The surface we are looking at is built mostly from beta strands, with a few neighbouring loops, and it mixes hydrophobic side chains with charged and polar ones. It belongs to a DUF3006 domain-containing protein from Bacillota, of which our sequence may be a single domain.

Here is the target: MMESAVIDRIVDGRIAVLLVGEKQEQFLFPLEDLPKGAKEGSWLLVRIEEKKLLAAKLDEAKLAEAKKRIEAKLDRLRRRGRD

And here is the starting binder, a nanobody of 125 residues: QVQLQESGGGLVQAGGSLRLSCAASGRTSSIGFMGWFRKAPGKEREFVAAIALSNDQTYYADSVKGRFAFSRDNAKNTVYLQMNSLKPEDTAVYYCVAFLSRRGSRSSPKDNGYWGQGTQVTVSS

A model of the two together, with the target as the first chain:
């Protein structure tokens, strides 16, 4: 079962600290075990069993959702700025 | 604020063992994880091992996996790194590090990363 996670920080460029699930439980995994392009603030879908990372991928839906919110905010600012 | 006090370094023959300790004091309830880095002359600082304090998850660098082991006391303020089967390549200054949990702190990792002064480990052949 995949859980939602976010990379909270990357220590010394090597260790990613993930906040996982609704409880925001903290897990440590090597950055090299995470999908290419993962950085601080990246959202992931992960499968963790017995404190081991079994699968990880970027949460493209969350990334796309965030981009749409930013675009909507910019559009509102542009429209209000004309008035 | 967190203070870290390291101990347990020293000189040991190859194949020997040492146990490093790192005692944390101050606002220790805010610590999210603790770990060890090492620095040898002529090399970049290298991650060694870490433990997440919320769930006791441990992680080890490949170079030490199977030889080094974390433990901690019931108070959760002190971590130990048991170093077995030591090699001359393990010679370095070992630094304890603690990073605050964002849930227990308002500051960024840069602002709340705490490092000890280091303890020398020397492994002779």
């Amino acid at each position: 079962m995949m859980e939602s996670a976010v990379i909270d920080r990357i220590v010394d460029g090597r260790i990613a600290v993930l906040l996982v699930g609704e409880k925001q439980e903290q897990f440590l995994f090597p950055l090299e075990d995470l999908p290419k392009g993962a950085k601080e603030g990246s959202w992931l879908l992960v499968r963790i069993e017995e404190k081991k990372l079994l699968a990880a991928k970027l949460d493209e839906a969350k990334l796309a959702e965030a981009k749409k919110r930013i675009e909507a905010k910019l559009d509102r600012l542009r429209r209000r700025g004309r008035d | 604020q967190v203070q870290l006090q390291e101990s347990g370094g020293g000189l040991v023959q190859a194949g020997g063992s040492l146990r490093l300790s790192c005692a944390a004091s101050g606002r220790t309830s805010s610590i999210g994880f603790m770990g060890w880095f090492r620095k040898a002359p002529g090399k970049e600082r290298e991650f060694v091992a870490a433990i997440a304090l919320s769930n006791d998850q441990t992680y080890y660098a490949d170079s030490v996996k199977g030889r080094f082991a974390f433990s901690r006391d019931n108070a959760k303020n002190t971590v130990y790194l048991q170093m077995n089967s030591l090699k001359p390549e393990d010679t370095a200054v070992y630094y304890c590090v603690a990073f605050l949990s964002r849930r227990g702190s308002r500051s960024s990792p840069k602002d709340n990363g705490y490092w000890g002064q280091g303890t020398q480990v020397t492994v002779s052949s």

Numbering runs sequentially along each chain rather than following an antibody scheme. Every structure and every verdict on binding comes from computation, and none has been measured. The starting design has no convincing predicted position on the target, and it serves as our first lead. Each variant mutates the current lead and is compared with it.

## Variant 1: positions 99 and 101

We begin in CDR3 with Phe99 to Tyr and Ser101 to His. Predicted recognition of the target is better, and this becomes the current lead. A defined complex appears, with Tyr99 resting against the target's Arg9 and Val11, and His101 against its Gln26. The added hydroxyl and larger polar ring plausibly suit this partly polar surface, though we cannot divide the credit.

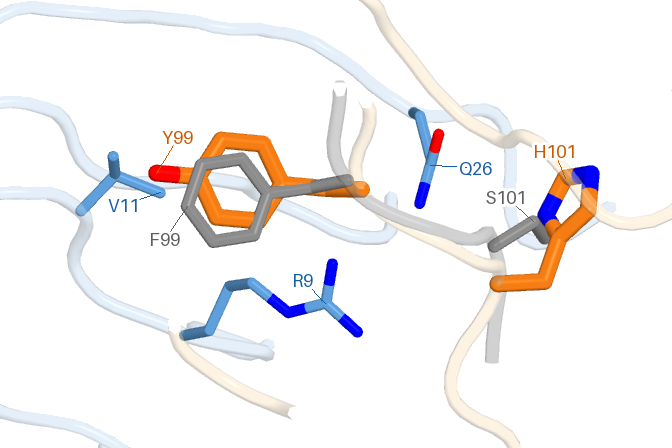
Phe99 to Tyr and Ser101 to His with target Arg9, Val11 and Gln26; in these close-ups, old side chains are gray, new ones orange and target residues blue. Throughout, dashed lines are the polar contacts of just the one model drawn; some don't hold up in repeat predictions, and the text doesn't count them.

## Variant 2: positions 32, 54 and 55

With Gly32 to Leu, Ser54 to Asn and Asn55 to Gln, the binder likely ranks far below the current lead. No reliable complex emerges. Gly32 and Ser54 only graze the target, but Asn55 hydrogen-bonds to its Glu25 side chain and Gln26 backbone. Lengthening that amide may misalign it, or the other larger side chains may crowd the interface.

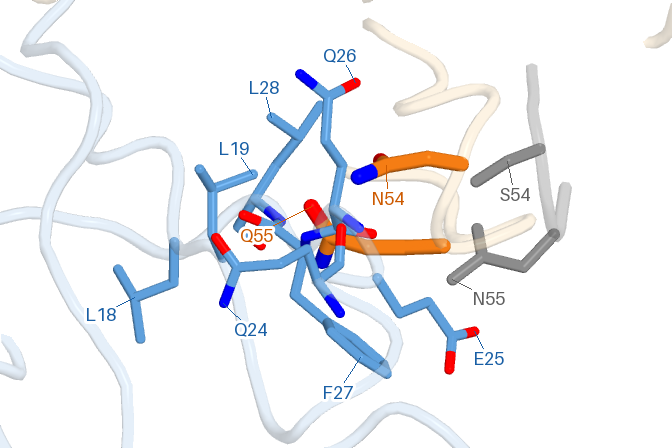
Asn55 to Gln and Ser54 to Asn, laid onto the earlier pose, near target Glu25, Gln26 and Phe27.

## Variant 3: positions 57 and 59

Next we build in Gln57 to Leu and Tyr59 to Thr. This is predicted to be a much weaker binder, with no settled position. Gln57 lies against target Phe27, Leu28 and Lys51 and hydrogen-bonds to the Leu28 backbone, which a leucine side chain cannot do. Threonine may also be too short to cover target Ile15, Leu28 and Pro30 as Tyr59 does.

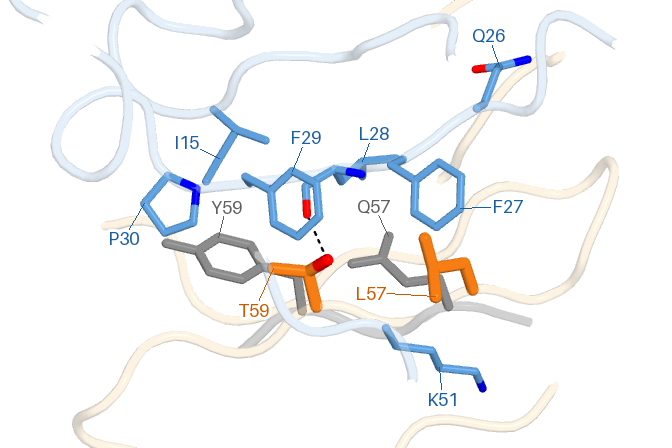
Gln57 to Leu and Tyr59 to Thr with target Ile15, Phe27, Leu28, Pro30 and Lys51.

## Variant 4: positions 32, 54 and 57

If we make Gly32 to Met, Ser54 to Ala and Gln57 to Phe, affinity will probably fall sharply. The model cannot place this binder with confidence. Phenylalanine gives up the Gln57 hydrogen bond to the target's backbone, and methionine adds bulk beside target Gln26. Either could be costly.

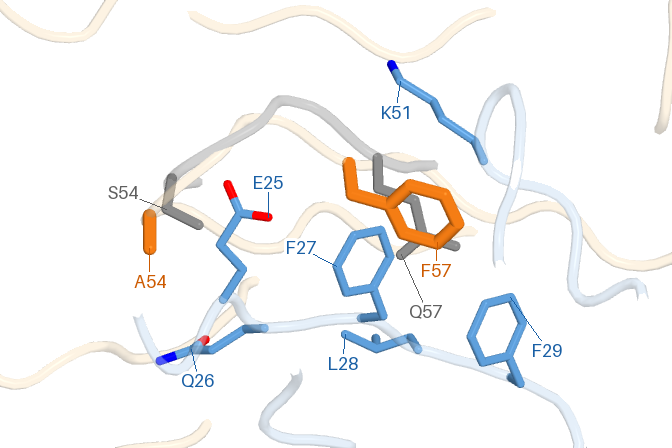
Gln57 to Phe and Ser54 to Ala near target Glu25, Gln26, Phe27 and Leu28.

## Variant 5: position 56

With Asp56 to Glu, modelled engagement of the target stays about the same, so we keep the lead. Both acids merely brush target Lys51. The opposite charges look inviting, but the extra reach produces no salt bridge.

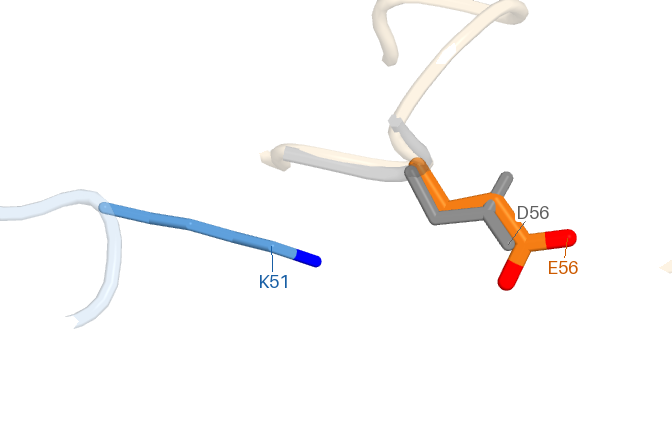
Asp56 to Glu beside target Lys51.

## Variant 6: positions 99 and 102

In the variant with Tyr99 to Pro and Arg102 to Ser, predicted recognition is far poorer, and the defined complex disappears. Proline removes the ring lying on target Arg9 and Val11, and it constrains the backbone. Serine relieves a like-charge encounter with Arg9, but presumably cannot replace Arg102's packing there or its hydrogen bond to the target's Asp8 backbone.

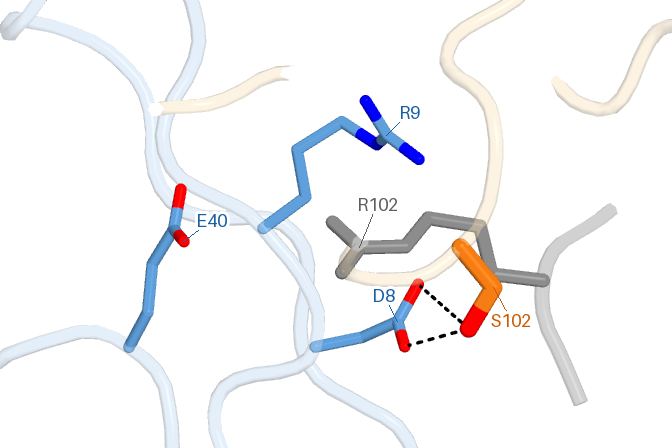
Arg102 to Ser with target Asp8, Arg9 and Glu40.

## Variant 7: positions 51, 55 and 56

With Ile51 to Leu, Asn55 to Ile and Asp56 to Thr, the binder likely falls well below the current lead. Its placement becomes uncertain. The binder's Ile51 and Asp56 hardly contact the target, so suspicion falls on position 55, where isoleucine cannot hydrogen-bond to target Glu25. The other mutations could still disturb the loop's shape.

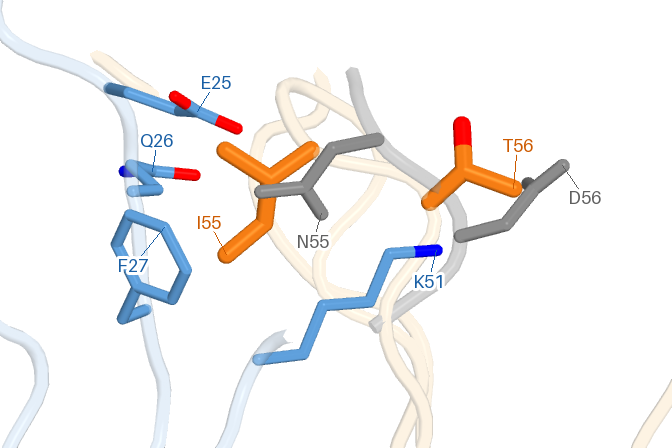
Asn55 to Ile and Asp56 to Thr, laid onto the earlier pose, with target Glu25, Gln26, Phe27 and Lys51.

## Variant 8: position 59

Now we make Tyr59 to Leu alone. The result is predicted to be a much stronger binder, and it takes over as lead. Leucine keeps the contacts with target Ile15, Leu28 and Pro30 and adds Phe29. The binder's Ala52 also settles onto Leu28, while its Phe37 leaves target Val11. A compact hydrophobic side chain seems to let CDR2 sit more snugly on this patch.

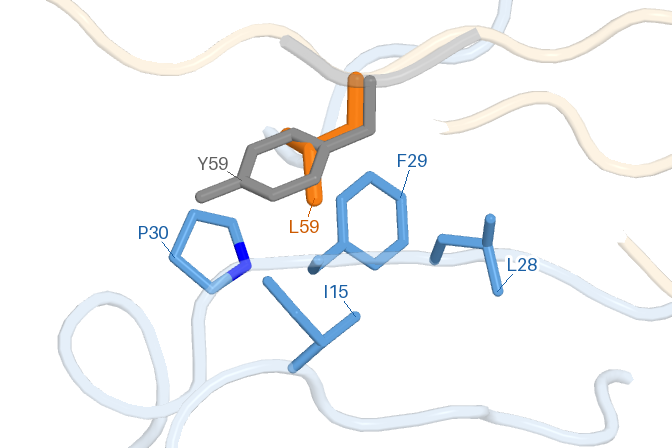
Tyr59 to Leu with target Ile15, Leu28, Phe29 and Pro30.

## Variant 9: positions 33 and 102

Given Phe33 to Leu and Arg102 to Phe, affinity will probably decrease. Phe33 spans target Val11, Val17 and Leu28, whereas leucine reaches only Leu28. Phe102 leaves the target's Asp8 and Arg9 for Leu19 and Gln24. New hydrogen bonds from the binder's Gln57 and His101 apparently do not compensate, and we stay with variant 8.

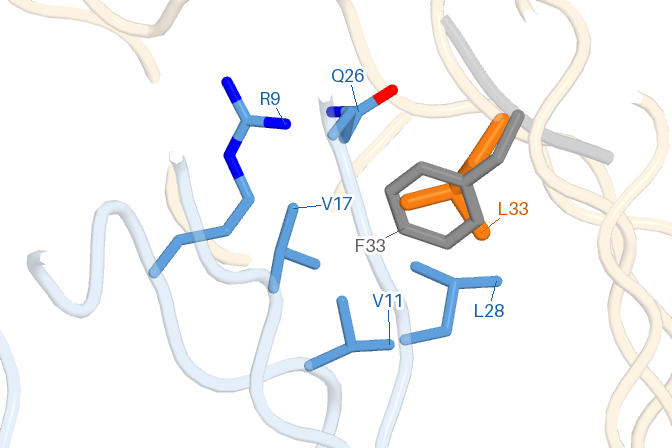
Phe33 to Leu with target Val11, Val17 and Leu28.

## Variant 10: positions 50, 59 and 100

With Ala50 to Tyr, Leu59 to Lys and Leu100 to Phe, computed engagement wanes steeply. Tyr50 gains packing on target Ile15 and Leu28, plus hydrogen bonds to the target's backbone, but Lys59 holds only Pro30. Position 100 keeps its backbone bond to target Arg9. Elsewhere, the binder's Arg102 releases target Asp8 and Arg9, while its Arg103 pairs with Glu40. Putting a charge on the hydrophobic patch is a plausible cost, though it is not tested alone.

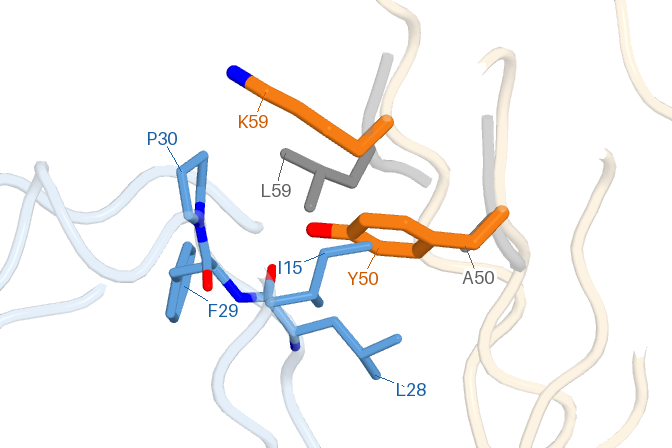
Leu59 to Lys and Ala50 to Tyr with target Ile15, Leu28, Phe29 and Pro30.

## Variant 11: positions 55, 59 and 100

In the variant with Asn55 to Arg, Leu59 to Met and Leu100 to Asn, predicted recognition improves, and we carry all three forward. Arg55 forms a salt bridge with target Glu25, Met59 covers the same patch as leucine, and Asn100 retains the backbone bond to target Arg9. The binder's His101 gains hydrogen bonds involving the backbone at target Arg9 and Gln24, and its Phe33 gains one to Gln26. Meanwhile Phe33 loses target Val11 and Arg102 loses Asp8. This comparison cannot tell us which mutation matters.

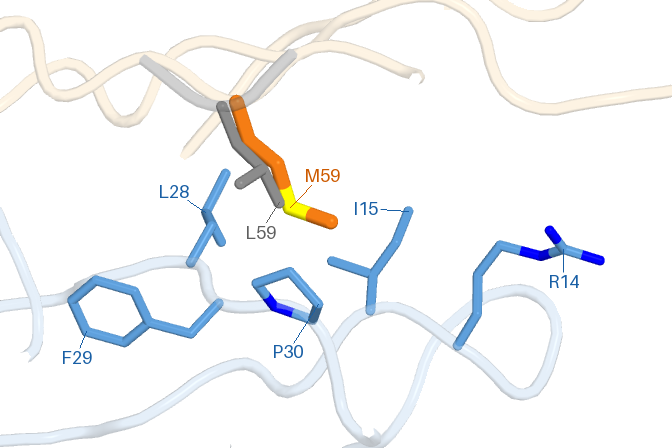
Leu59 to Met with target Ile15, Leu28, Phe29 and Pro30.

## Variant 12: positions 55, 57 and 59

With Arg55 to Glu, Gln57 to Glu and Met59 to Leu, the binder likely ranks far beneath the current lead. There is no dependable complex. Leucine has already served well at 59, so the acids are the likelier cause. Glu55 would face the like charge of target Glu25, and Glu57 cannot donate glutamine's hydrogen bond to the Leu28 backbone.

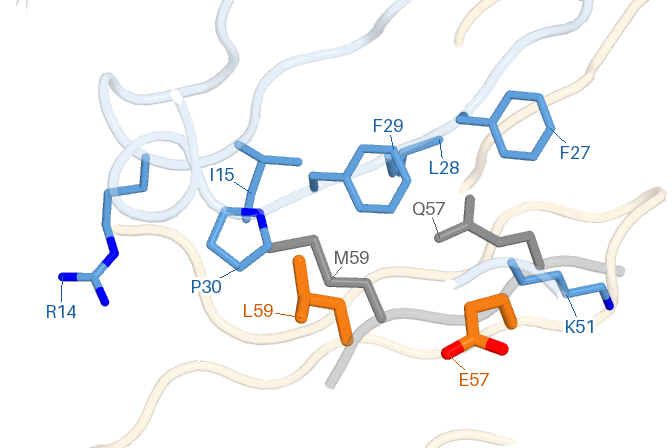
Met59 to Leu and Gln57 to Glu near target Ile15, Phe27, Leu28 and Lys51.

## Variant 13: positions 32 and 51

Here we build in Gly32 to Ser and Ile51 to Leu, and get a much weaker predicted binder. Ser32 adds hydrogen bonds to target Arg9 and Gln26, and Leu51, like isoleucine, just skims target Leu28. Yet the bonds that Phe33 and His101 gained in variant 11 vanish. Even a small side chain at 32 may displace its neighbours, although Leu51 could share the blame.

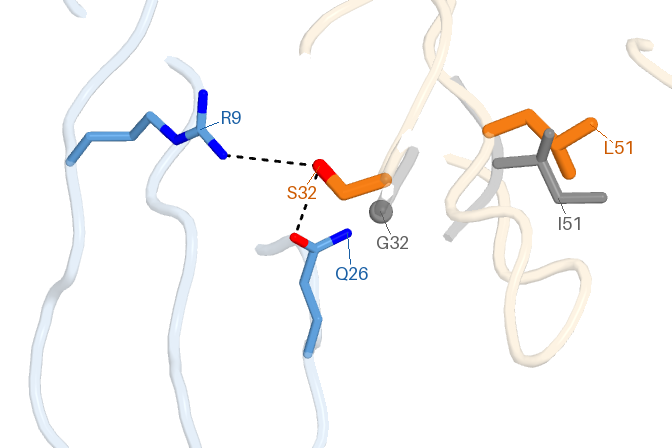
Gly32 to Ser and Ile51 to Leu, with target Arg9 and Gln26.

## Variant 14: positions 32, 100 and 103

Given Gly32 to Phe, Asn100 to Tyr and Arg103 to Lys, affinity will probably drop a long way. The binder finds no clear resting place. Arg103 lies against target Arg9 and forms a salt bridge with Glu40; lysine keeps the charge but has less reach. Large rings at 32 and 100 may also crowd the interface.

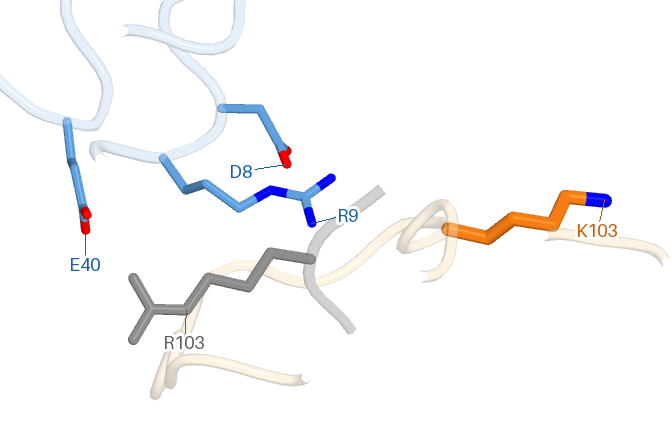
Arg103 to Lys, laid onto the earlier pose, with target Asp8, Arg9 and Glu40.

## Variant 15: position 99

With Tyr99 to Leu, modelled engagement falls away markedly. This single mutation is enough to lose the defined complex. Tyr99 rests on target Val11, and leucine is hydrophobic too, so that property alone seems insufficient. The ring's shape, its hydroxyl or its support of CDR3 may be what counts.

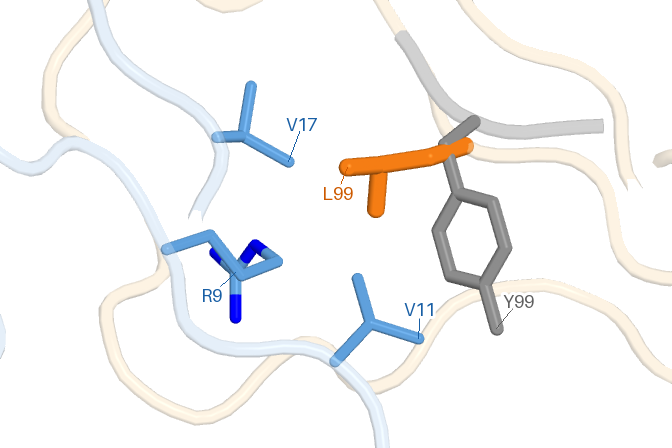
Tyr99 to Leu with target Arg9, Val11 and Val17.

## Variant 16: positions 32, 33 and 56

In the variant with Gly32 to Pro, Phe33 to Ser and Asp56 to Pro, predicted recognition is much poorer. No trustworthy arrangement is found. Serine removes the ring covering target Val17, Gln26 and Leu28, and the prolines may distort CDR1 and CDR2, even though the residues they replace scarcely meet the target.

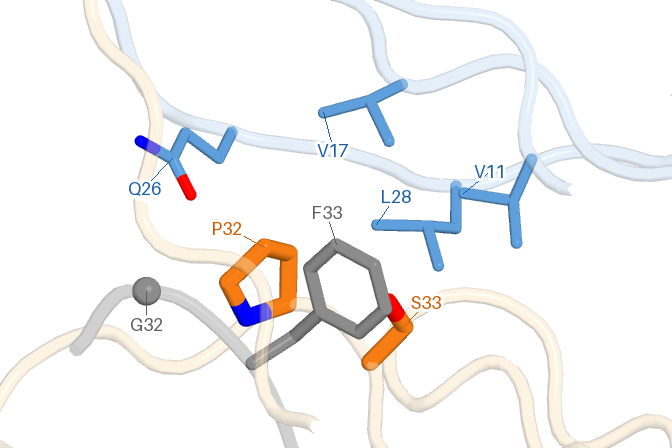
Phe33 to Ser and Gly32 to Pro with target Val17, Gln26 and Leu28.

## Variant 17: position 105

With Ser105 to Leu, the binder likely ranks alongside the current lead, which stays in place. Neither side chain makes lasting contact with the target, so the added hydrophobic surface appears to have nothing to work on.

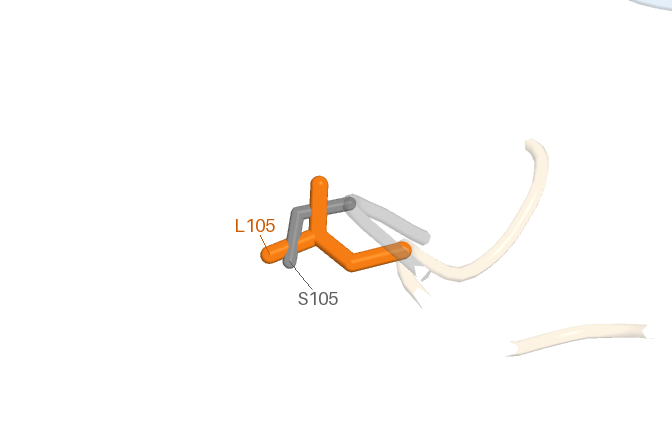
Ser105 to Leu, with no target residue close enough to draw.

## Variant 18: positions 55 and 59

Now we make Arg55 to Asn and Met59 to Leu. The variant is predicted to be neither clearly stronger nor weaker, and the lead stands. Asn55 trades the salt bridge for hydrogen bonds to target Glu25 and the Gln26 backbone, Leu59 covers the same patch, and the binder's Phe33 loses its backbone bond.

Notice that this is simply variant 8 with Asn100. That points to Leu100 to Asn as the source of the gain in variant 11, although its unchanged backbone contact does not explain why.

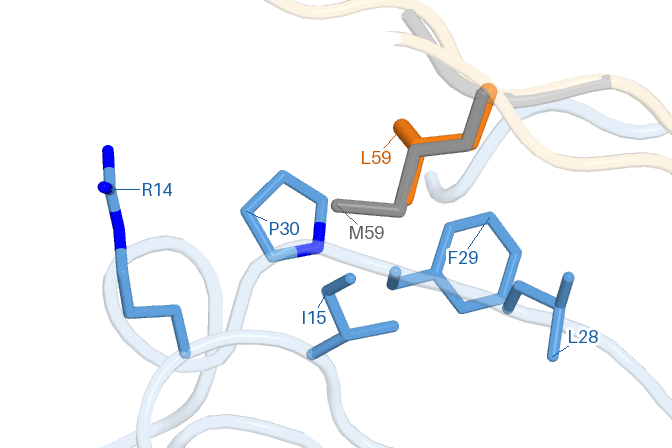
Met59 to Leu with target Ile15, Leu28, Phe29 and Pro30.

## Variant 19: positions 52, 55 and 59

If we combine Ala52 to Val, Arg55 to Asn and Met59 to Leu, affinity will probably increase, and this becomes the lead. Alanine touches target Leu28, while valine reaches Gln26 as well. Asn55 again hydrogen-bonds to target Glu25 and Gln26, Leu59 lies on Ile15, Leu28 and Pro30 but no longer Phe29, and the binder's Phe33 loses its backbone bond. Since only Val52 separates this from variant 18, we can credit it, probably for filling spare room against the strand.

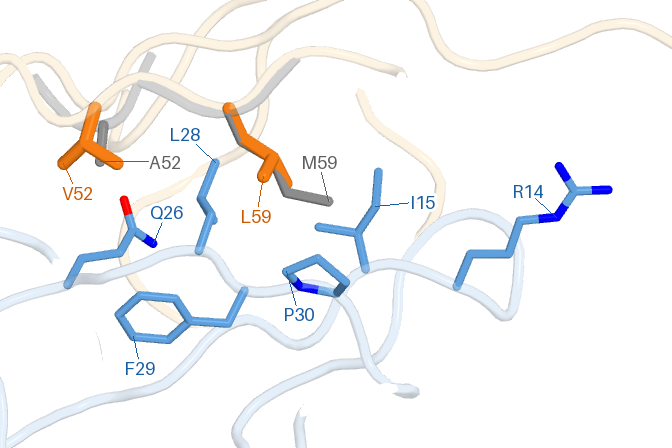
Met59 to Leu and Ala52 to Val with target Ile15, Gln26, Leu28 and Pro30.

## What the target asks for

Variant 19 is our best design overall, with a confidently modelled interface and far better predicted binding than the start. It carries Val52, Leu59, Tyr99, Asn100 and His101 as its changes.

Here is its sequence: QVQLQESGGGLVQAGGSLRLSCAASGRTSSIGFMGWFRKAPGKEREFVAAIVLSNDQTLYADSVKGRFAFSRDNAKNTVYLQMNSLKPEDTAVYYCVAYNHRRGSRSSPKDNGYWGQGTQVTVSS

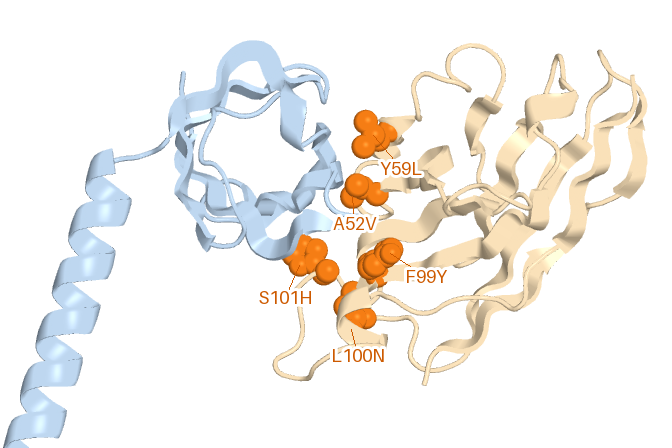
The final complex, with the target pale blue, the binder pale orange and side chains that differ from the start as orange spheres.

The predictions favor hydrophobic cover around the target's Leu28: phenylalanine at binder position 33, valine at 52, and leucine or methionine at 59. The framework's Phe47 and Phe37 extend that cover to target Ile15 and Asp12. Alongside, they favor hydrogen-bond donors, with asparagine or arginine at 55 facing target Glu25, and glutamine at 57 reaching the Leu28 backbone.

In CDR3, they favor tyrosine at 99 on target Val11, with Asn100 and His101 bonding through their backbones to target Arg9. The binder's Arg102 meets target Leu19 and Gln24, and its Arg103 pairs with Glu40.

They argue against leucine at 99 and, less firmly because those mutations came in groups, against replacing Gly32 or Ile51, shrinking Phe33, putting acidic or hydrophobic side chains at 55 or 57, or placing a charge at 59. The single mutations at 56 and 105 make little predicted difference. What this surface seems to reward is a close hydrophobic fit that leaves the surrounding backbone hydrogen bonds in place.